The target is a DUF3253 domain-containing protein from Didymodactylos carnosus.

Target sequence: MSIVRIDSIAIRDSLLKFGEKRGLTKTFCPSEVARQLYGEKDEGWRELMQPVRDEAKKLINENLLVCIQQGQITDIEKARGPIRLQIKK

Starting nanobody, numbered sequentially along its chain: EVQLQASGGGLVQAGGSLRLSCAASGSIANFLVMAWYRQSPGKERELVAKSSSGGITYADSVKGRFTISNDAAKNTVDLQMNSLKPEDTAVYYCNALTKSIIGGGLVYDAVWGQGTQVTVSS

This is the structural model for those sequences.
């Protein structure tokens, strides 16, 4: 039996680590964070998508990430459909 | 901390039935996801059945034979397995995703129970 705890600190840390790994020229999907935290082959990661997106919004407000759709910076609050995230200097 | 305990496994002949139960130490009303997985030797763990706010999902290989359900009186998540086949032989695991508030913050716990062996003989 095991327990994996996922809180705002864990989500924030994973978002920043993905951003650092991809650097200033590449993007990553919020689903990559959800899968890393929950388990890539376990179907529950989808339920973490909204918590991950909420934490990304906080990081965007702190000027640490940007939300990108179709290669353009967009407002995460208004974005519809799949988004990408990128670290900001 | 929520703990999960799977039970109900055993040896059964092909065509038979078993009911697995996943007992929880916390209320199952607080679970966002309740699921059963299985793993056969030499294979990757696979989803068997999942219940969430989005509904119920079954693996194609068990549709029409297996049913996931909650038993609020026993505080269990059950898997009714009918028309069992030798291919259903595996260790079955229950899994839950819970949501709680700890220290004023939202916390999500992904919890796995111990497995229970199901063996289906021909």
């Amino acid at each position: 039996m095991s327990i994996v705890r996922i809180d705002s600190i864990a989500i924030r840390d994973s978002l920043l680590k993905f951003g650092e790994k991809r650097g200033l020229t590449k993007t990553f999907c919020p689903s990559e964070v959800a899968r890393q935290l929950y388990g890539e082959k376990d179907e529950g990661w989808r339920e973490l998508m909204q918590p991950v997106r909420d934490e990304a919004k906080k990081l965007i407000n702190e000027n640490l990430l940007v939300c990108i759709q179709q290669g353009q910076i967009t407002d995460i609050e208004k974005a519809r459909g799949p988004i990408r995230l990128q670290i900001k200097k | 901390e929520v703990q999960l305990q799977a039970s109900g496994g055993g040896l059964v002949q092909a065509g038979g039935s078993l009911r697995l139960s996943c007992a929880a130490s916390g209320s199952i009303a607080n679970f966002l996801v309740m699921a059963w997985y299985r793993q056969s030797p030499g294979k990757e763990r696979e989803l068997v059945a999942k219940s969430s706010s989005g509904g119920i999902t079954y693996a194609d290989s068990v549709k029409g034979r297996f049913t996931i359900s909650n038993d609020a009186a026993k505080n269990t998540v059950d898997l009714q397995m009918n028309s069992l086949k030798p291919e259903d032989t595996a260790v079955y695991y229950c899994n839950a995703l819970t949501k709680s508030i700890i220290g004023g913050g939202l916390v999500y716990d992904a919890v796995w129970g111990q497995g229970t062996q199901v063996t289906v003989s021909s």

All structures and outcomes described here are computed predictions and have not been verified by measurement.

## Trial 1: Y108I

In the Y108I variant, binding to the target is predicted to be weaker than in the parent, the best design so far. The binder's Tyr108, in CDR3, forms a backbone hydrogen bond with target Ile6 and rests against target Leu48 and Pro51. With isoleucine, the binder cannot be placed reliably, so its new contacts are unknown. A shorter, branched side chain may fail to cover the surface that the ring reaches. The starting design remains the parent.

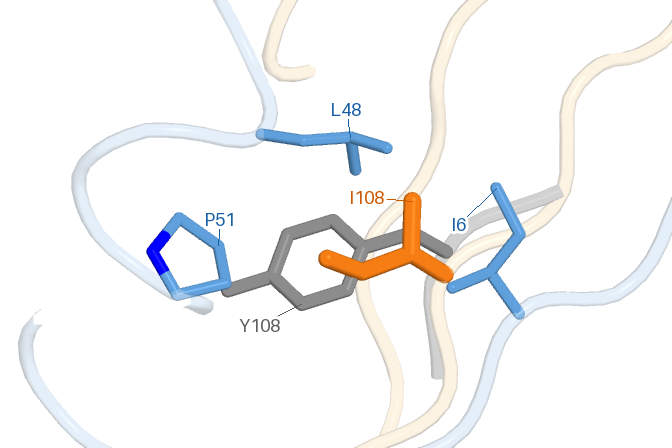
Y108I, with the old side chain in gray, the new one in orange, and target Ile6, Leu48 and Pro51 in blue. The close-ups each come from a single predicted structure, whose polar contacts are dashed; only those that persist from model to model count as bonds in the text.

## Trial 2: A110V

The predicted effect of A110V on binding is highly favorable. Both alanine and valine at this CDR3 position pair with the backbone of target Val4 and lie against target Tyr38, so no new partner explains the gain. Valine probably fills the space more completely, and its β-branched shape suits the extended backbone needed to pair with a target strand. This variant becomes the parent.

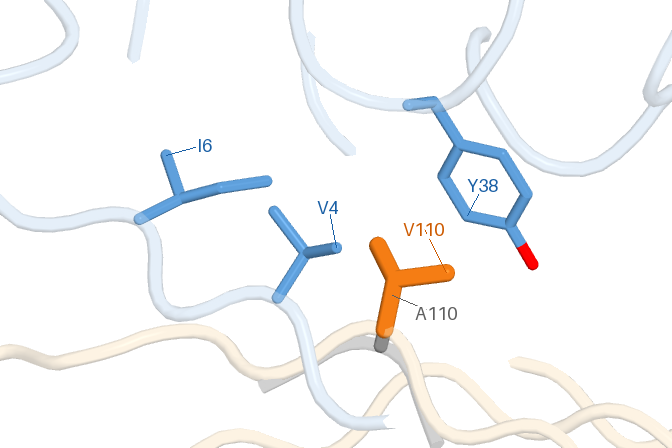
A110V beside target Val4, Ile6 and Tyr38.

## Trial 3: Y108D

Binding after Y108D is expected to be weaker. Aspartate keeps the backbone hydrogen bond to target Ile6 and the contact with target Leu48, but loses tyrosine's contact with target Pro51. Elsewhere, polar contacts rearrange, and new salt bridges do not compensate. A small, charged group seems poorly suited to this nonpolar patch, and Tyr108 stays.

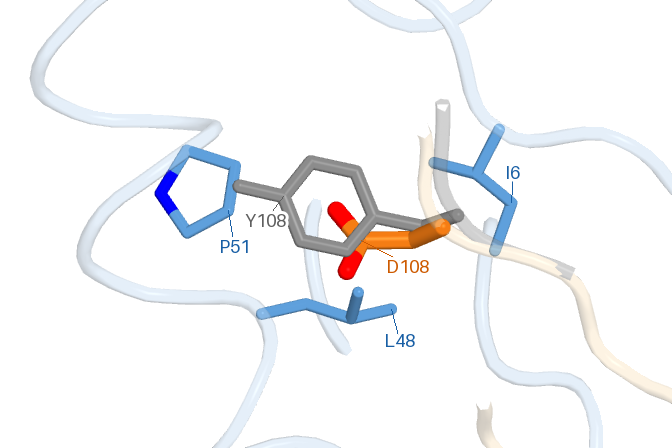
Y108D with target Ile6, Leu48 and Pro51.

## Trial 4: V107S and Y108L

If the binder takes on V107S and Y108L, its engagement with the target will likely be severely impaired. In CDR3, Val107 leans on target Arg5, whereas serine only grazes that stretch. Leu108 retains the backbone bond to target Ile6 but gives up the contacts with target Leu48 and Pro51. Lost packing is a plausible cause, although the two replacements cannot be judged separately. Neither is kept.

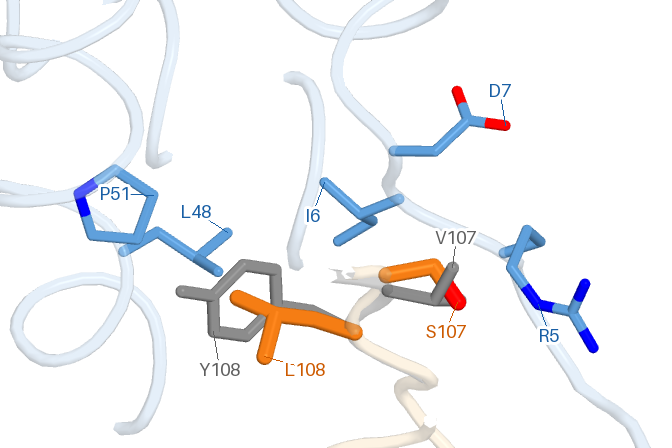
V107S and Y108L with target Arg5, Ile6, Asp7, Leu48 and Pro51.

## Trial 5: V110F

V110F likely makes a poorer binder than the parent. Phenylalanine preserves valine's backbone bond and its contact with target Tyr38, and also presses against target Val4, Glu47 and Leu48. However, the binder's framework Tyr37 loses its hold on target Asp42 and Glu43. The ring may be too bulky, making contacts at the expense of the surrounding fit. Val110 is retained.

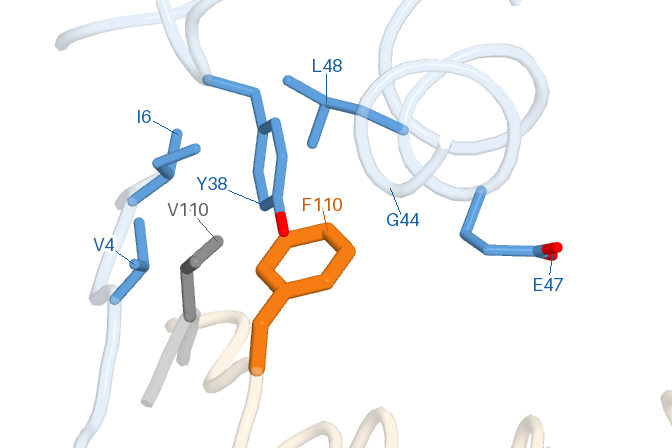
V110F among target Val4, Ile6, Tyr38, Gly44, Glu47 and Leu48.

## Trial 6: L97Y and V107I

In the variant with L97Y and V107I, predicted binding is far weaker than in the parent. Before the change, CDR3 residue Leu97 nestles against target Tyr38, Glu47 and Leu48, and Val107 meets target Arg5. Afterward, no dependable arrangement of the complex emerges. Crowding by the larger side chains is possible, but either replacement could be responsible. The parent is unchanged.

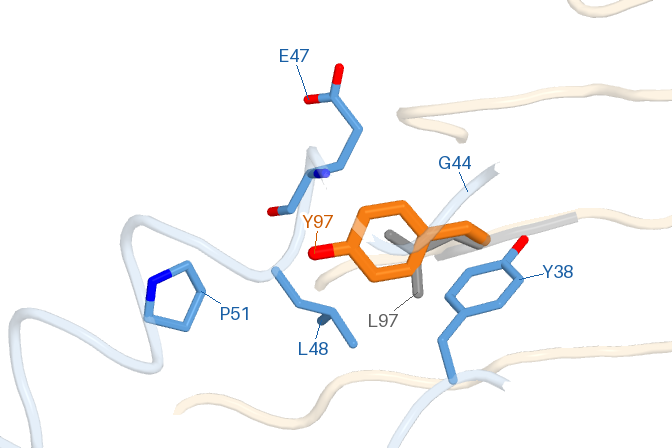
L97Y, with the variant laid onto the earlier design's pose, near target Tyr38, Gly44, Glu47, Leu48 and Pro51.

## Trial 7: L106M

The computed effect of L106M on binding is roughly neutral. Leu106 in CDR3 only brushes target Asp7, and methionine makes similarly faint contact with target Ile6 and Asp7. Neither side chain appears buried enough for the exchange to matter. The parent keeps leucine.

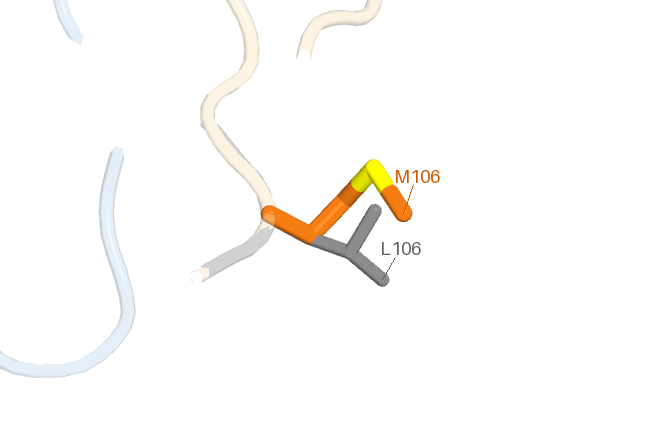
L106M, with no target residue close enough to be drawn.

## Trial 8: I102F

Binding after I102F is predicted to be weaker. This CDR3 position has only marginal contact with target Arg5, whether it holds isoleucine or phenylalanine. The binder's framework Glu44 loses contact with target Lys41, but the local contacts do not explain the decline. Ile102 stays.

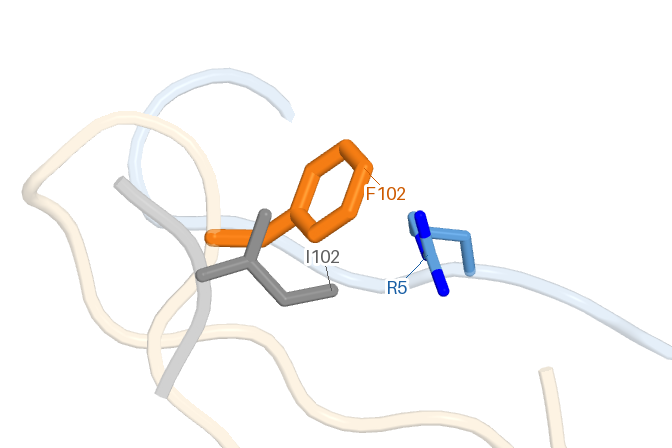
I102F near target Arg5.

## Trial 9: S52T

If the binder takes on S52T, its engagement with the target will likely be preserved. Ser52 in CDR2 scarcely reaches target Glu47, while threonine, with its extra methyl group, settles against it. A little more packing on a charged residue apparently brings no clear benefit, and the replacement is not carried forward.

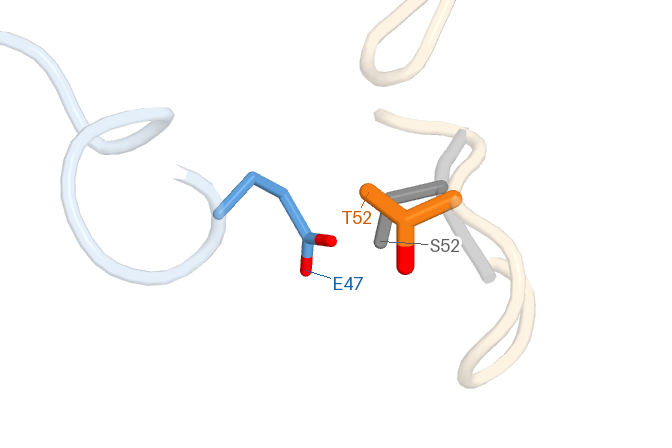
S52T beside target Glu47.

## Trial 10: D109I

D109I likely yields a poorer binder than the parent. Asp109 in CDR3 lies against target Ile3 and Arg5 and forms a salt bridge with the arginine. Isoleucine cannot form that bridge and only skims the strand. Although the binder's Glu1 now pairs with target Arg5, losing both charge pairing and packing at position 109 probably costs more. The replacement is dropped.

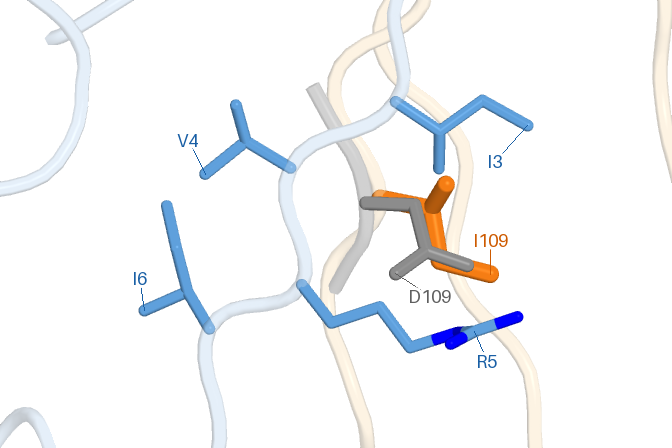
D109I along target Ile3, Val4, Arg5 and Ile6.

## Trial 11: S52E

In the S52E variant, binding is predicted to be stronger than in the parent. Serine makes only glancing contact with target Glu47, and glutamate has no lasting contact with the target at all. The differences lie elsewhere: target Glu47 gains a hydrogen bond from binder Tyr37 and a salt bridge with binder Lys50, while losing its packing against binder Val33. Tyr37 also leaves target Asp42 and Glu43.

The benefit therefore seems indirect, perhaps arising because the new charge favors a different arrangement of nearby polar groups. S52E joins A110V in the parent.

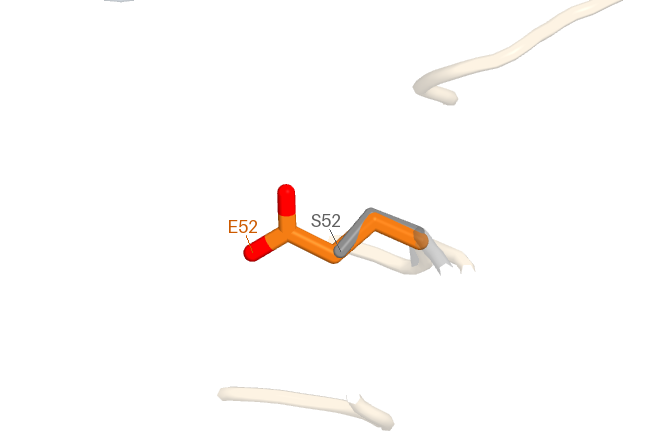
S52E, with the old binder laid onto the new pose and no target residue close enough to be drawn.

## Trial 12: V33I

The expected effect of V33I on binding is about neutral. Val33 in CDR1 now lies at the fringe of target Glu47, and the longer isoleucine restores close contact. As with S52T, added nonpolar contact with this glutamate seems to count for little. Val33 remains.

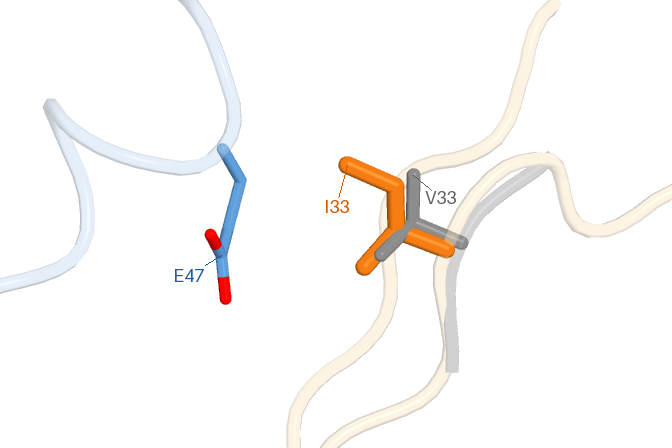
V33I next to target Glu47.

## Trial 13: V107P

Binding after V107P is computed to be much weaker. Proline maintains valine's contact with target Arg5 and adds target Asp7, but the binder shifts on the target. Target Glu47 loses its bonds to binder Tyr37 and Lys50 and ends up near the like charge of binder Glu52. Proline restricts the backbone, so it may distort CDR3 in a way that unsettles the wider interface. Val107 is kept.

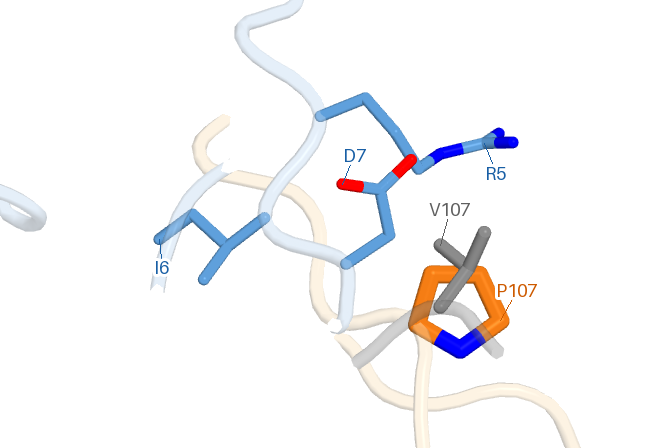
V107P with target Arg5, Ile6 and Asp7.

## Trial 14: K50F and N95R

If the binder takes on K50F and N95R, its engagement with the target will likely be greatly impaired. In CDR2, phenylalanine trades the salt bridge from Lys50 to target Glu47 for packing against target Arg46 and Glu47. In CDR3, Asn95 simply rests against target Glu47, whereas arginine forms salt bridges with it and with target Asp42, and bonds to the Asp42 backbone.

Meanwhile, binder Trp112 loses its hydrogen bond to target Tyr38, and binder Val110 parts from target Gly44. The loss of lysine, the bulk of arginine or both may outweigh the new bridges. Neither replacement is adopted.

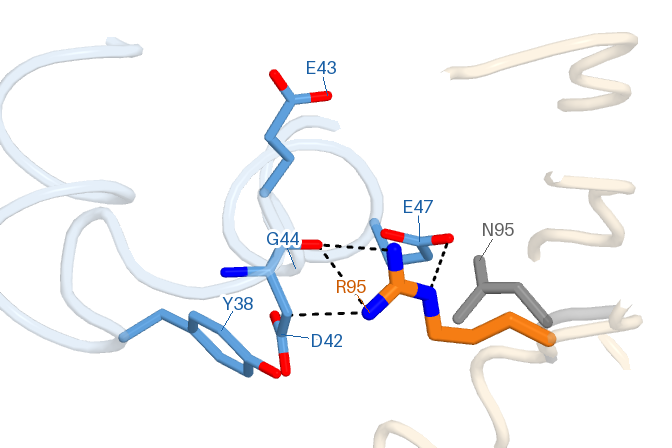
N95R among target Tyr38, Asp42, Glu43, Gly44 and Glu47.

## Trial 15: A35N and D109W

A35N and D109W together likely make a better binder than the parent. Ala35 in CDR1 hardly reaches target Glu47, but asparagine donates a hydrogen bond to it. In CDR3, tryptophan gives up aspartate's salt bridge with target Arg5 yet, unlike isoleucine earlier, stays in close contact with target Ile3 and Arg5. Binder Leu106 also gains a backbone hydrogen bond to target Ser8.

The new polar bonds and the broad indole ring may all contribute, but neither replacement is tested alone. Both enter the parent.

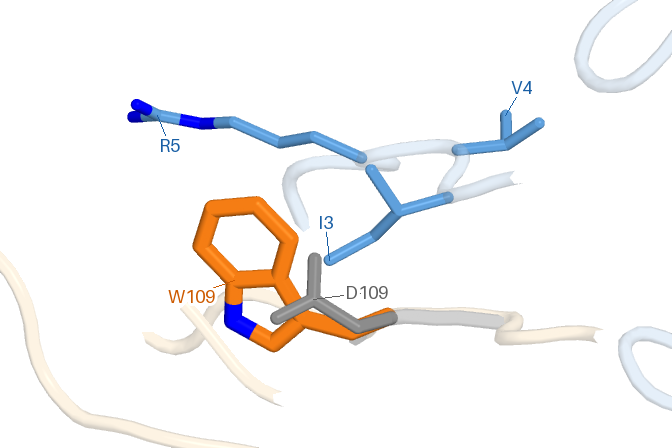
D109W beside target Ile3, Val4 and Arg5.

## Trial 16: K50R

In the K50R variant, predicted binding is far weaker than in the parent. Lys50 in CDR2 forms a salt bridge with target Glu47. Arginine pairs with target Asp42 instead and lies against target Glu43, while binder Trp112 loses contact with target Gly44. The charge is unchanged, which suggests that its exact placement matters. Lys50 is retained.

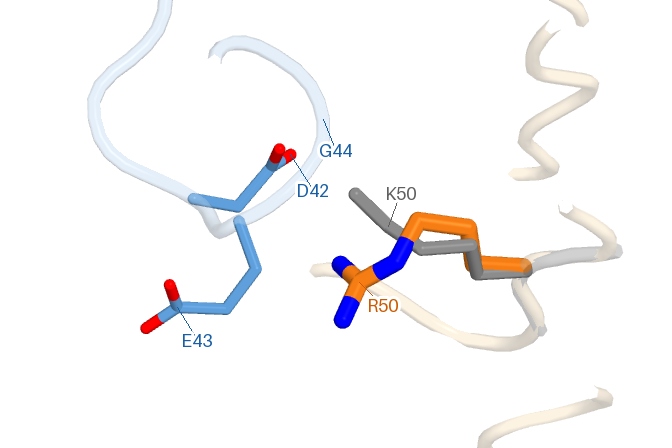
K50R, with the old binder laid onto the new pose, near target Asp42, Glu43 and Gly44.

## The resulting design

The best design carries A35N, S52E, D109W and A110V. It is predicted to bind far better than the starting nanobody, and its interface is modelled with confidence.

Final sequence: EVQLQASGGGLVQAGGSLRLSCAASGSIANFLVMNWYRQSPGKERELVAKSESGGITYADSVKGRFTISNDAAKNTVDLQMNSLKPEDTAVYYCNALTKSIIGGGLVYWVVWGQGTQVTVSS

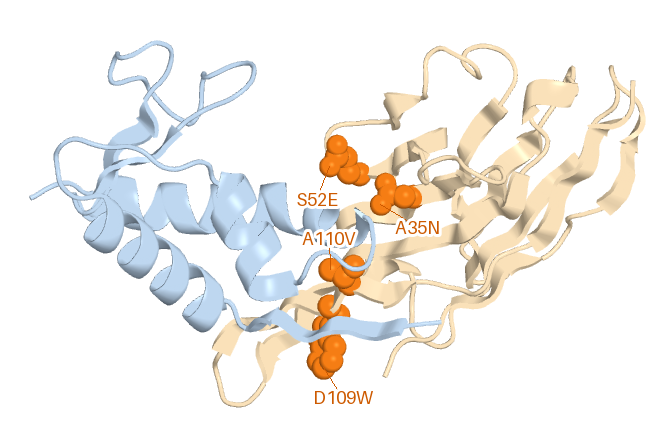
The whole final complex, with the target in pale blue, the binder in pale orange and side chains that differ from the start as orange spheres.

The predictions favor a binder that runs alongside the target's N-terminal strand, with binder Leu106, Tyr108, Val110 and Trp112 pairing backbone to backbone with target Ser8, Ile6, Val4 and Ser2, respectively. Along this binder segment, position 110 prefers a medium-sized nonpolar side chain, valine outperforming both alanine and phenylalanine. Position 108 does best with tyrosine, which reaches target Ile11 and Pro51 in the final design. Valine suits position 107, and position 109 appears to need a side chain that stays against target Ile3 and Arg5, as aspartate and tryptophan do.

The predictions also favor polar partners around target Glu47: hydrogen bonds from binder Asn35 and Tyr37, and a salt bridge from binder Lys50. Glutamate at binder position 52 seems to support this arrangement indirectly.

Disfavored in the binder are proline at 107, smaller side chains at 108, isoleucine at 109, phenylalanine at 102 or 110, and arginine at 50. The pairs K50F with N95R and L97Y with V107I are also best avoided. Extra nonpolar contact with target Glu47 from binder position 33 or 52 offers little predicted gain.